# Fitting a minibinder to a basic, proline-rich patch of ribosomal protein L30

How does a small helical protein hold on to a surface made mostly of loops, where arginines and lysines lie among prolines, glycines and a few greasy side chains? Such a site offers charges to pair, rings to stack against and backbone to hydrogen-bond, all in close quarters. That was the problem posed by archaeal 50S ribosomal protein L30. Every structure and every change in binding described here came from computer prediction, and none from the bench.

The target sequence: MALLLVLNLHGAINSPGPVRKALEELKVARRFSASVVTDDPNTVGMLKLCKDFVAWSDLDADFLASLLKKRGMVTETKELDAASLKELGFKSHEEMAGRMLKEGLRLTAVGGIRPYFRLAPPKGGFRRSMRRQASENGILGKNPKLEEIVRRMM

The starting minibinder, 88 residues long: GLETYEEARAAAEEFAKRIPSYAFLLNSLIQDLKVAVNEPDPEIRRRKLQTLIDDLRRFVPDYRAPPEPGDPEFADMLQMILDFAEGQ

Predicted structure:
């Protein structure tokens, strides 16, 4: 199973009930929260249901490692540092990212960590519309350029 | 300071004209403010405002450190919106 990064751009407070439930299941109920999910049919169905609120893309090991290093947390207040990685059975953020991609481990499946990232708003703002799909020169939905956006939010 | 939603919207429009790179995010936040202040149910309105307040409280410091060009001005604009929302 492949991994996807999902980013919530609009929060959940103004979303329809089914969309709100899907955002909660994806662990991205807050604006500018992100998580790593799998590409199974049920998850892809939830992403499509939320297409007006979220952007998603595949991700590679280097990007995932950077995200874990800069924004990974064990709890709401404890960073995913070297000592915590050892307790979880990983030698480094790079090894954890590689393992997650190789084994198809969504963030919630790792265990012992916070199942989402809390990102900053993007430095310099957004360069494309937050209300249009990526296919229409916006950000939403399946967006192969999502990494560029998220790297300004780390 | 900002006293009405119309003043907040107008200030944001003037900001977006001066520094257009923040227009998409700023317009999104102003839309959320509009929805919140026009919500007829007082309990739902308070929840919508609190969600926006919580977001703005996170965003303002993020734009102050370490800044790119325009970020400090945008932080000041967001602080004005935050102060208005907290007064509602």

The binder met the target mainly through its second and third helices. Each candidate was built on the running best and compared with it. Swapped residues always belong to the binder, and the partners they touch belong to the target.

## K17R/R58W

Lys17, in helix 1, had no steady target contact. Arg58, in helix 3, hydrogen-bonded to the backbone of Arg31 and lay against Arg118, positive beside positive.

The pair was predicted to be helpful, and it became the running best. Arg17 still had no steady partner, while Trp58 rested on Arg118 and hydrogen-bonded to the backbone of Leu119. Binder Ser28 also gained a hydrogen bond to Arg31. Trading charge repulsion for an aromatic face that suits arginine is the likely explanation, though neither swap was tested alone.

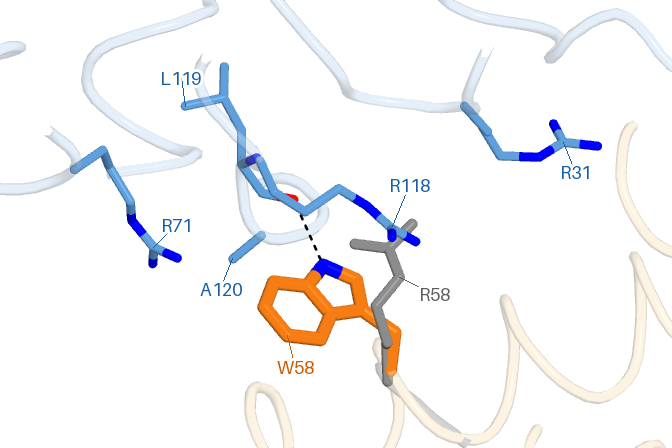
R58W beside target Arg31, Arg118 and Leu119, with the old side chain gray, the new one orange and target residues blue. Throughout, dashed lines are the polar contacts of just the one model drawn; a bond that most other predictions lack is treated as absent in the text.

## L29F

Leu29, in helix 2, only grazed Arg31. Phenylalanine here was predicted to be very harmful. The ring did pack against Arg31, but binder Ser28 lost its hydrogen bond to that arginine, and binder Tyr63 lost its packing on Pro122. The added bulk may have disturbed an arginine that already had several partners.

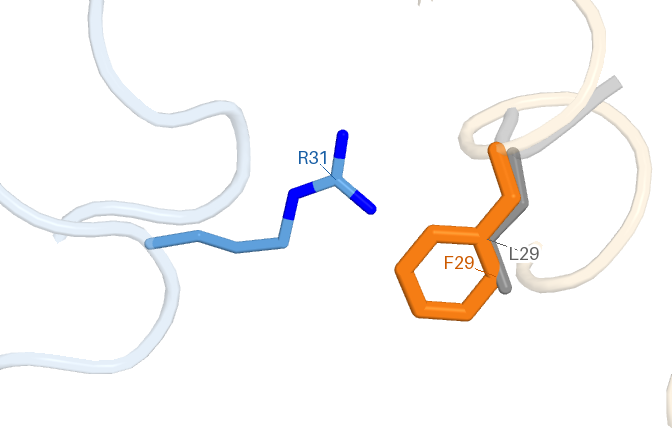
L29F next to target Arg31.

## D55S/Y63K

Both positions lay in helix 3. Asp55 formed salt bridges with Arg31 and Arg118, while Tyr63 covered Pro121 and Pro122 and hydrogen-bonded to the latter's backbone.

Together the swaps were predicted to be severely harmful. Ser55 hardly reached Arg31, Lys63 found no lasting partner, and binder Asp62 lost its backbone hydrogen bond to Lys123. Charge pairing and ring packing vanished together, so either loss could have mattered.

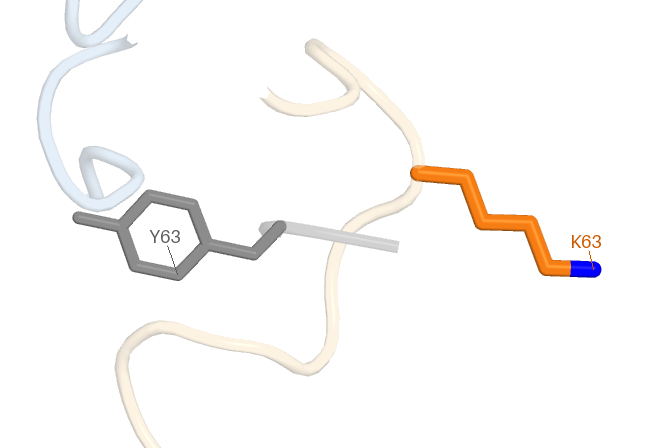
Y63K, with the old binder overlaid on the new pose and no target residue near enough to draw.

## D32Q

Asp32, in helix 2, made a salt bridge with Arg31. The neutral glutamine was predicted to be harmful. The binder settled in a different pose, where Gln32 merely brushed Pro18. The negative charge had probably helped to fix the binder's position.

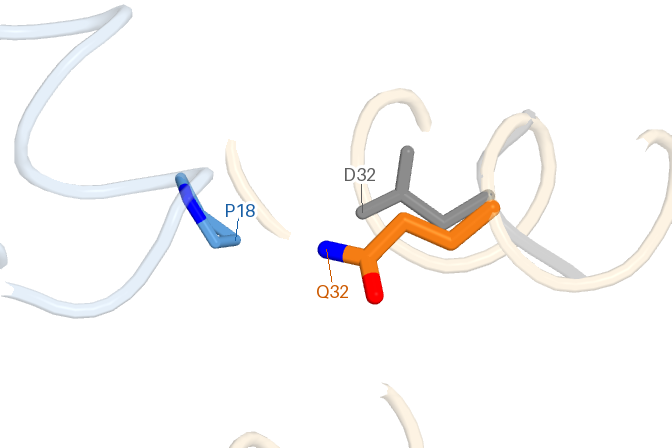
D32Q near target Pro18, with the old binder overlaid on the new pose.

## Y63E/A65V

Tyr63 sat on the two prolines, and Ala65, in the following loop, lightly touched Lys123. This candidate was also predicted to be harmful.

Val65 packed on Lys123, but Glu63 made no steady contact, and binder Asp62 again lost its backbone hydrogen bond. An acid might seem a natural match for a basic target, yet this position faced prolines, which offer no charge to pair with.

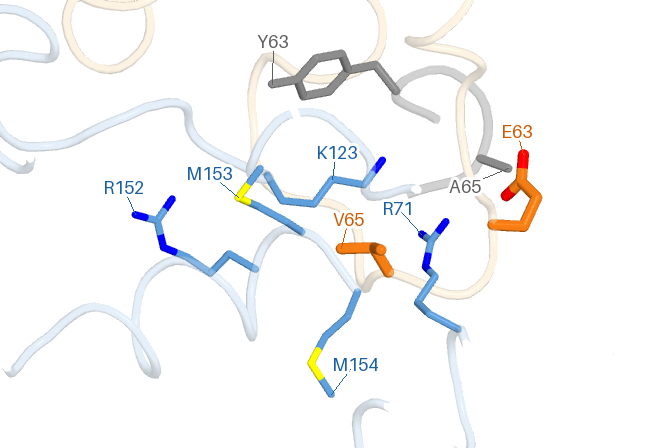
Y63E/A65V with target residues including Arg71 and Lys123, the old binder overlaid on the new pose.

## D71E

Asp71, in helix 4, hydrogen-bonded to the backbone of Gly124. Lengthening it was predicted to be harmless, with no real gain, so the running best stayed. Glu71 formed a salt bridge with Lys123 instead, and binder Tyr63 lost its packing on Pro122. The gains and losses seem to have cancelled.

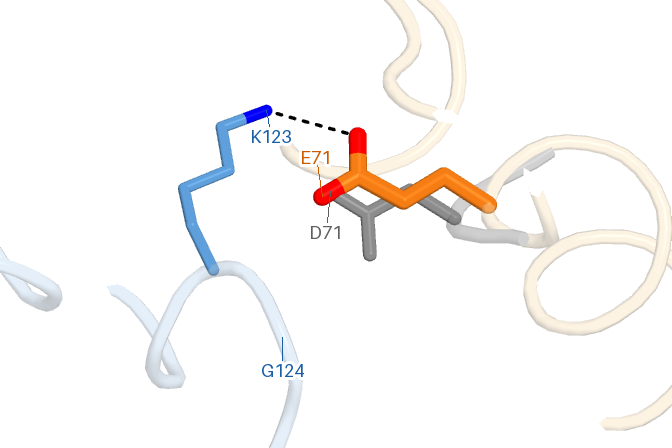
D71E beside target Lys123 and Gly124.

## L25A

Leu25, in helix 2, nestled among Phe32, Phe126 and Met130. Trimming it to alanine was predicted to be highly harmful.

Ala25 touched Pro121 and Phe126 but no longer Phe32 or Met130. Binder Ser28 also left Met130, and binder Asp55 lost its salt bridge to Arg31. A methyl group was presumably too small to fill this hydrophobic hollow, and new backbone hydrogen bonds nearby did not make up for it.

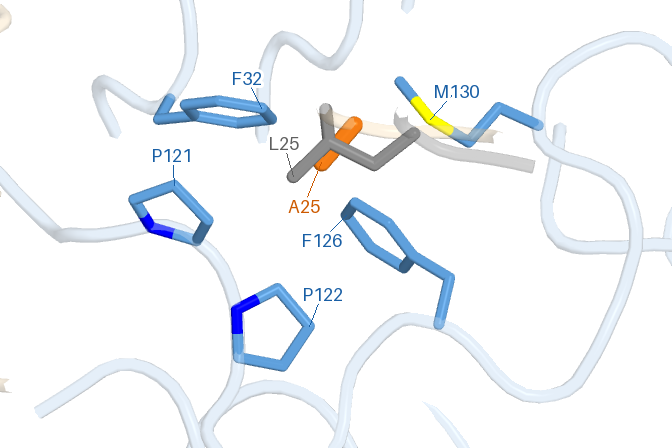
L25A among target Phe32, Pro121, Phe126 and Met130.

## D62E

Asp62, in helix 3, lay on Ala120 and Pro121, and its backbone hydrogen-bonded to Lys123. Glutamate was predicted to be harmless but no better, and it was not kept. It preserved all those contacts, although binder Ser28 lost its bond to Arg31. A bond made through the backbone plausibly cares little about one extra methylene.

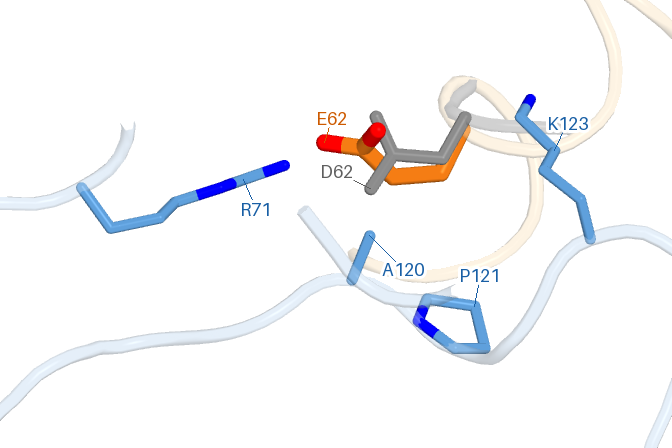
D62E with target Ala120, Pro121 and Lys123.

## V35K/F59Y

Val35, in helix 2, just skimmed Asn14. Phe59, in helix 3, packed against Arg31, Phe32 and Pro121. The prediction for this pair was strongly harmful.

Lys35 remained as peripheral as the valine. Tyr59 kept Phe32 and Pro121 but lost Arg31, and the salt bridge from binder Asp55 to Arg31 broke. The hydroxyl may have fitted poorly in a snug, largely nonpolar spot, though the lysine could have contributed.

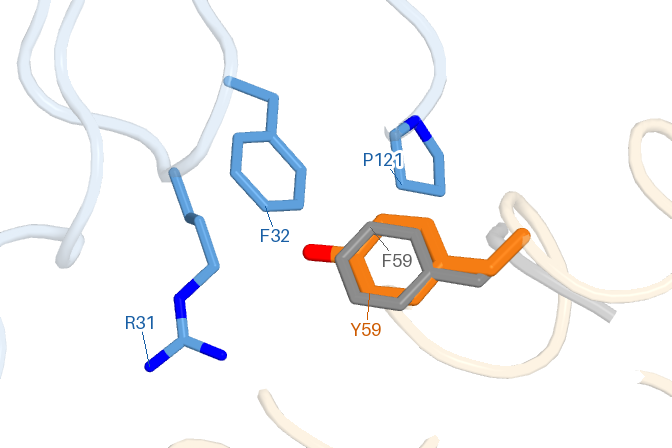
F59Y with target Arg31, Phe32 and Pro121.

## T51R/Y63R

Thr51, in helix 3, rested on Ile13, and Tyr63 on the proline pair. Two arginines in their place were predicted to be harmful. Arg51 ended up near the like charge of Arg20, while Arg63 held no steady contact. Each swap gave up packing, so the result could not be assigned to just one.

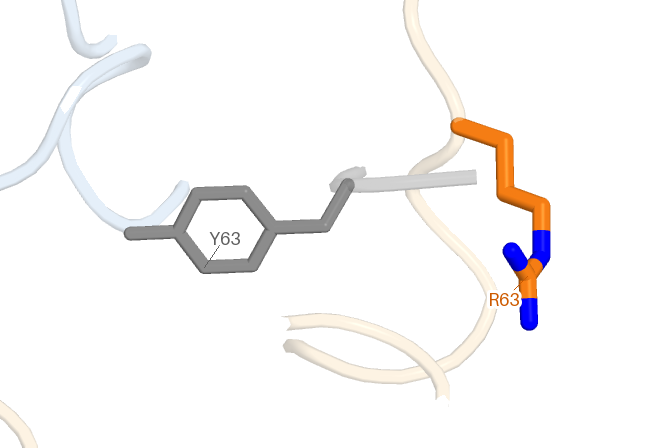
Y63R, with the old binder overlaid on the new pose and no target residue within drawing range.

## Y63R

Here Tyr63, with its proline packing and hydrogen bond, was replaced alone. That was enough for the candidate to be predicted harmful.

Arg63 again had no stable partner, and binder Asp62 lost its backbone bond to Lys123, as it had with lysine and glutamate at 63. Since both charges failed to make contact, the missing ring was the likely problem: aromatic faces stack well on proline.

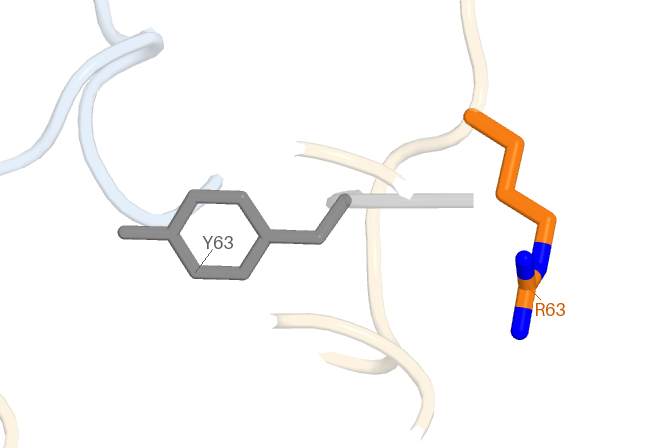
Y63R as a single swap, the old binder overlaid on the new pose, with no target residue close enough to show.

## F59Y/D62Y

Phe59 touched Arg31, Phe32 and Pro121, while Asp62 touched Ala120, Pro121 and Lys123. The two tyrosines were predicted to do great harm.

Tyr62 kept the backbone bond to Lys123 and added a hydrogen bond to the backbone of Arg152. But Tyr59 again lost Arg31, and so did the salt bridge from binder Asp55. That repeated pattern cast suspicion on Tyr59, although it was never tried alone.

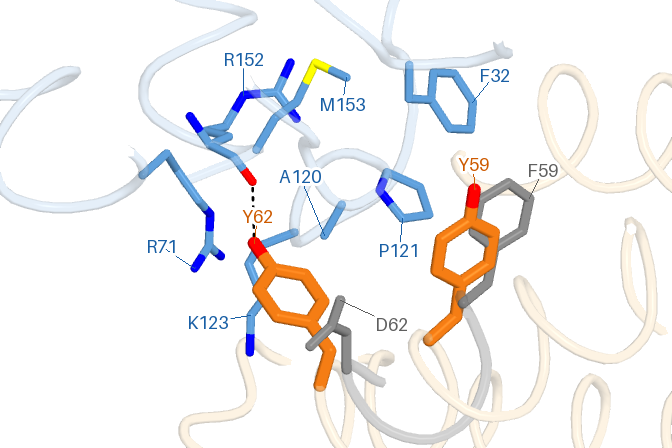
F59Y/D62Y with target residues including Phe32, Ala120, Pro121, Lys123 and Arg152.

## S21V/L25K

In helix 2, Ser21 hydrogen-bonded to the backbone of Gly124, and Leu25 filled the hydrophobic hollow. This combination was predicted to be extremely harmful. No reliable binding arrangement emerged, so there were no new contacts to read. Valine lacks serine's hydroxyl, and lysine would bring charge into a greasy site; either might have hurt.

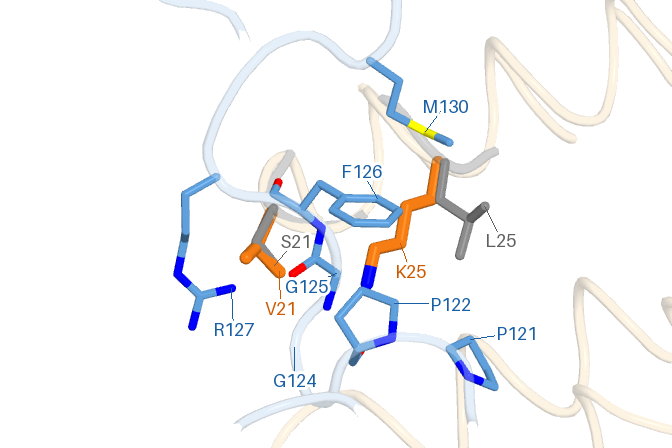
S21V/L25K overlaid on the earlier design's pose, near target Gly124, Phe126 and Met130.

## S21G/S28H

Ser21 bonded to Gly124, while Ser28, further along helix 2, bonded to Arg31 and touched Met130. Replacing both was predicted to be harmful.

The binder adopted another pose, with His28 against target Pro18 and Lys21, and Gly21 in faint contact with Pro41, Asn42 and Gly45. Lost hydrogen bonds, histidine's bulk or glycine's loosening of the helix could each have been responsible.

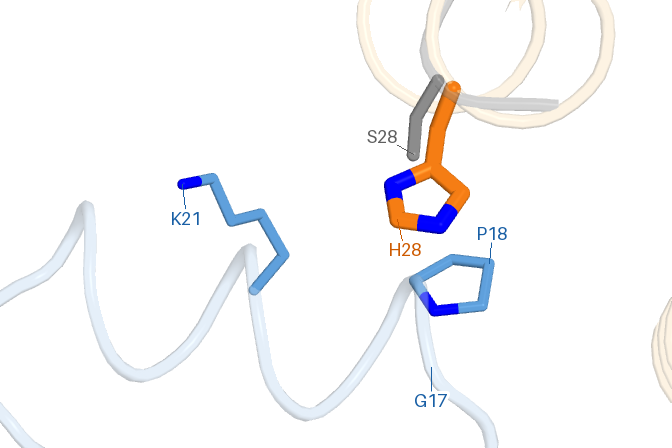
S28H near target Gly17, Pro18 and Lys21, with the old binder overlaid on the new pose.

## L25K

Leu25, the partner of Phe32, Phe126 and Met130, was now changed to lysine by itself. The swap was predicted to be severely harmful, and again no pose could be trusted. Lysine thus needed no help from Val21. Taken with the alanine result, this suggested that the hollow needs a side chain both sizeable and nonpolar.

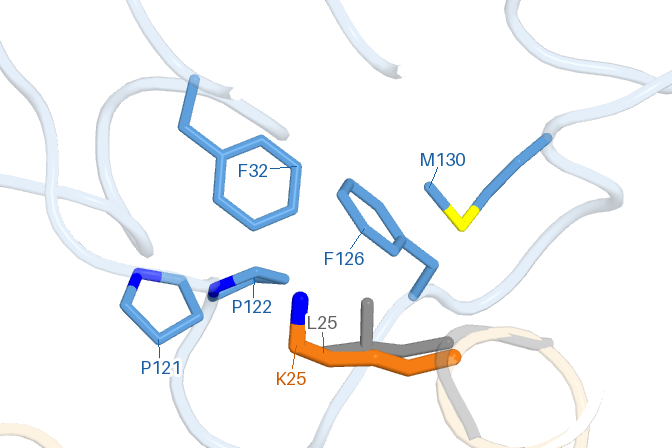
L25K overlaid on the earlier design's pose, among target Phe32, Phe126 and Met130.

## F24G/W58K

Phe24, in helix 2, lay along Phe126, Arg127, Arg128 and Ser129. Trp58 contacted Arg118 and Leu119. Removing both rings was predicted to be very harmful.

Gly24 managed only a slight touch on Met130, and Lys58 sat near the like charges of Arg30 and Arg118. Lost packing and renewed repulsion probably both counted.

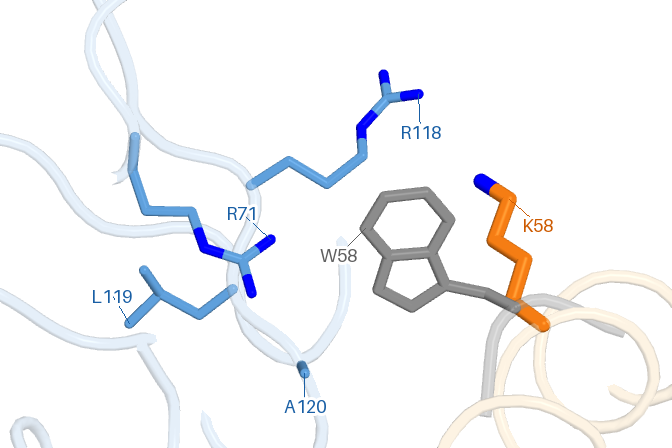
W58K with target Arg71, Arg118, Leu119 and Ala120.

## F24M

This candidate exchanged only Phe24, which spanned the loop from Phe126 to Ser129. Methionine, though hydrophobic too, was predicted to be highly harmful. It reached Arg128, Ser129 and Met130 but missed Phe126 and Arg127, and binder Tyr63 lost its packing on Pro122. A flexible chain apparently could not stand in for a broad, flat ring.

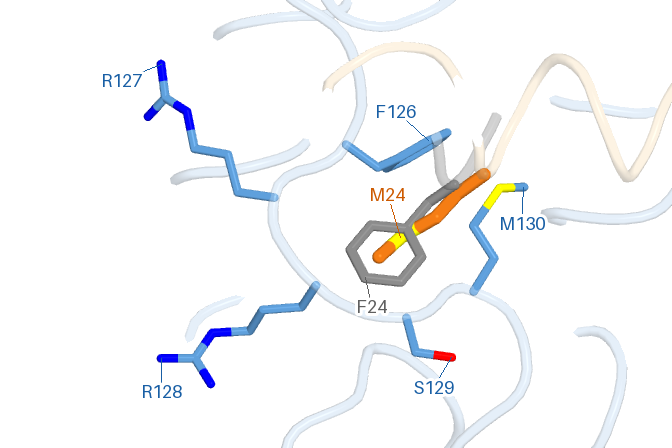
F24M along target Phe126, Arg127, Arg128, Ser129 and Met130.

## D62K

Asp62 packed on Ala120 and Pro121 and made its backbone bond to Lys123. Reversing its charge was predicted to be helpful, and this candidate became the running best.

Lys62 made the same contacts as aspartate and glutamate had, so the contacts do not explain the gain. The target's overall positive charge would, if anything, have suggested the opposite.

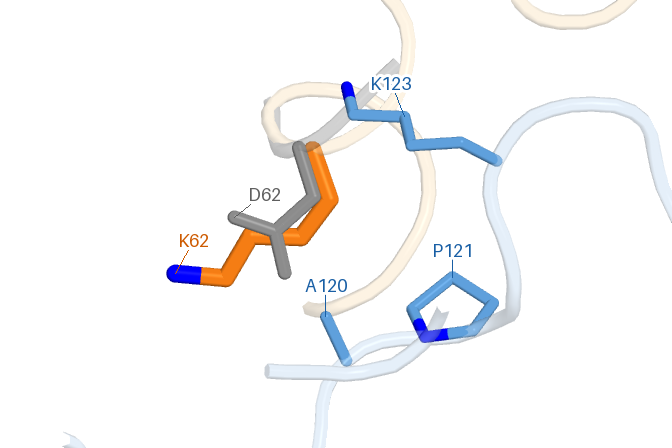
D62K beside target Ala120, Pro121 and Lys123.

## What this target wants

The best design overall carried K17R/R58W/D62K. It was predicted to bind better than the start, with a confidently modelled interface.

Its sequence: GLETYEEARAAAEEFARRIPSYAFLLNSLIQDLKVAVNEPDPEIRRRKLQTLIDDLRWFVPKYRAPPEPGDPEFADMLQMILDFAEGQ

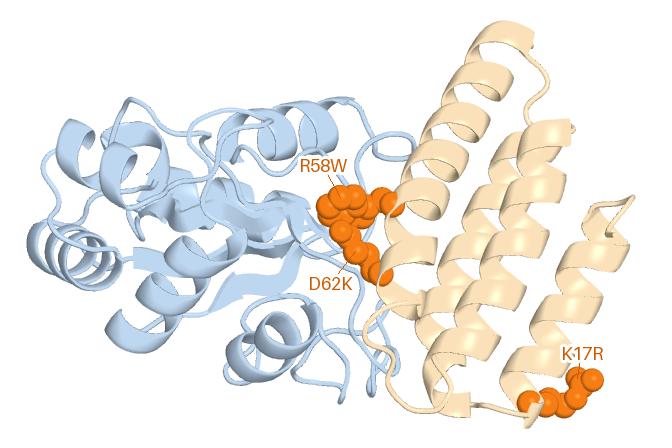
The whole final complex, with the target pale blue, the binder pale orange and the side chains that differ from the start as orange spheres.

The predictions favored a nonpolar core on the binder: an aromatic ring at 24 along the target's Phe126 loop, leucine at 25 in the hollow of Phe32, Phe126 and Met130, and tyrosine at 63 over the prolines. With less certainty, because their swaps came in pairs, they favored phenylalanine at 59 and tryptophan at 58, against target Arg118.

Around that core, they favored acids facing target Arg31, at 32 and probably at 55, and small serines at 21 and 28, though those were only replaced in pairs. Position 71 accepted either acid. Position 62 kept its backbone bond with either charge and did best with lysine.

The predictions argued against shrinking or charging 25, giving up the rings at 24 and 63, and adding bulk at 29. They probably also disfavored a hydroxyl at 59 and a positive charge at 58. On this basic surface, each position's immediate neighbors were usually a better guide than the target's net charge.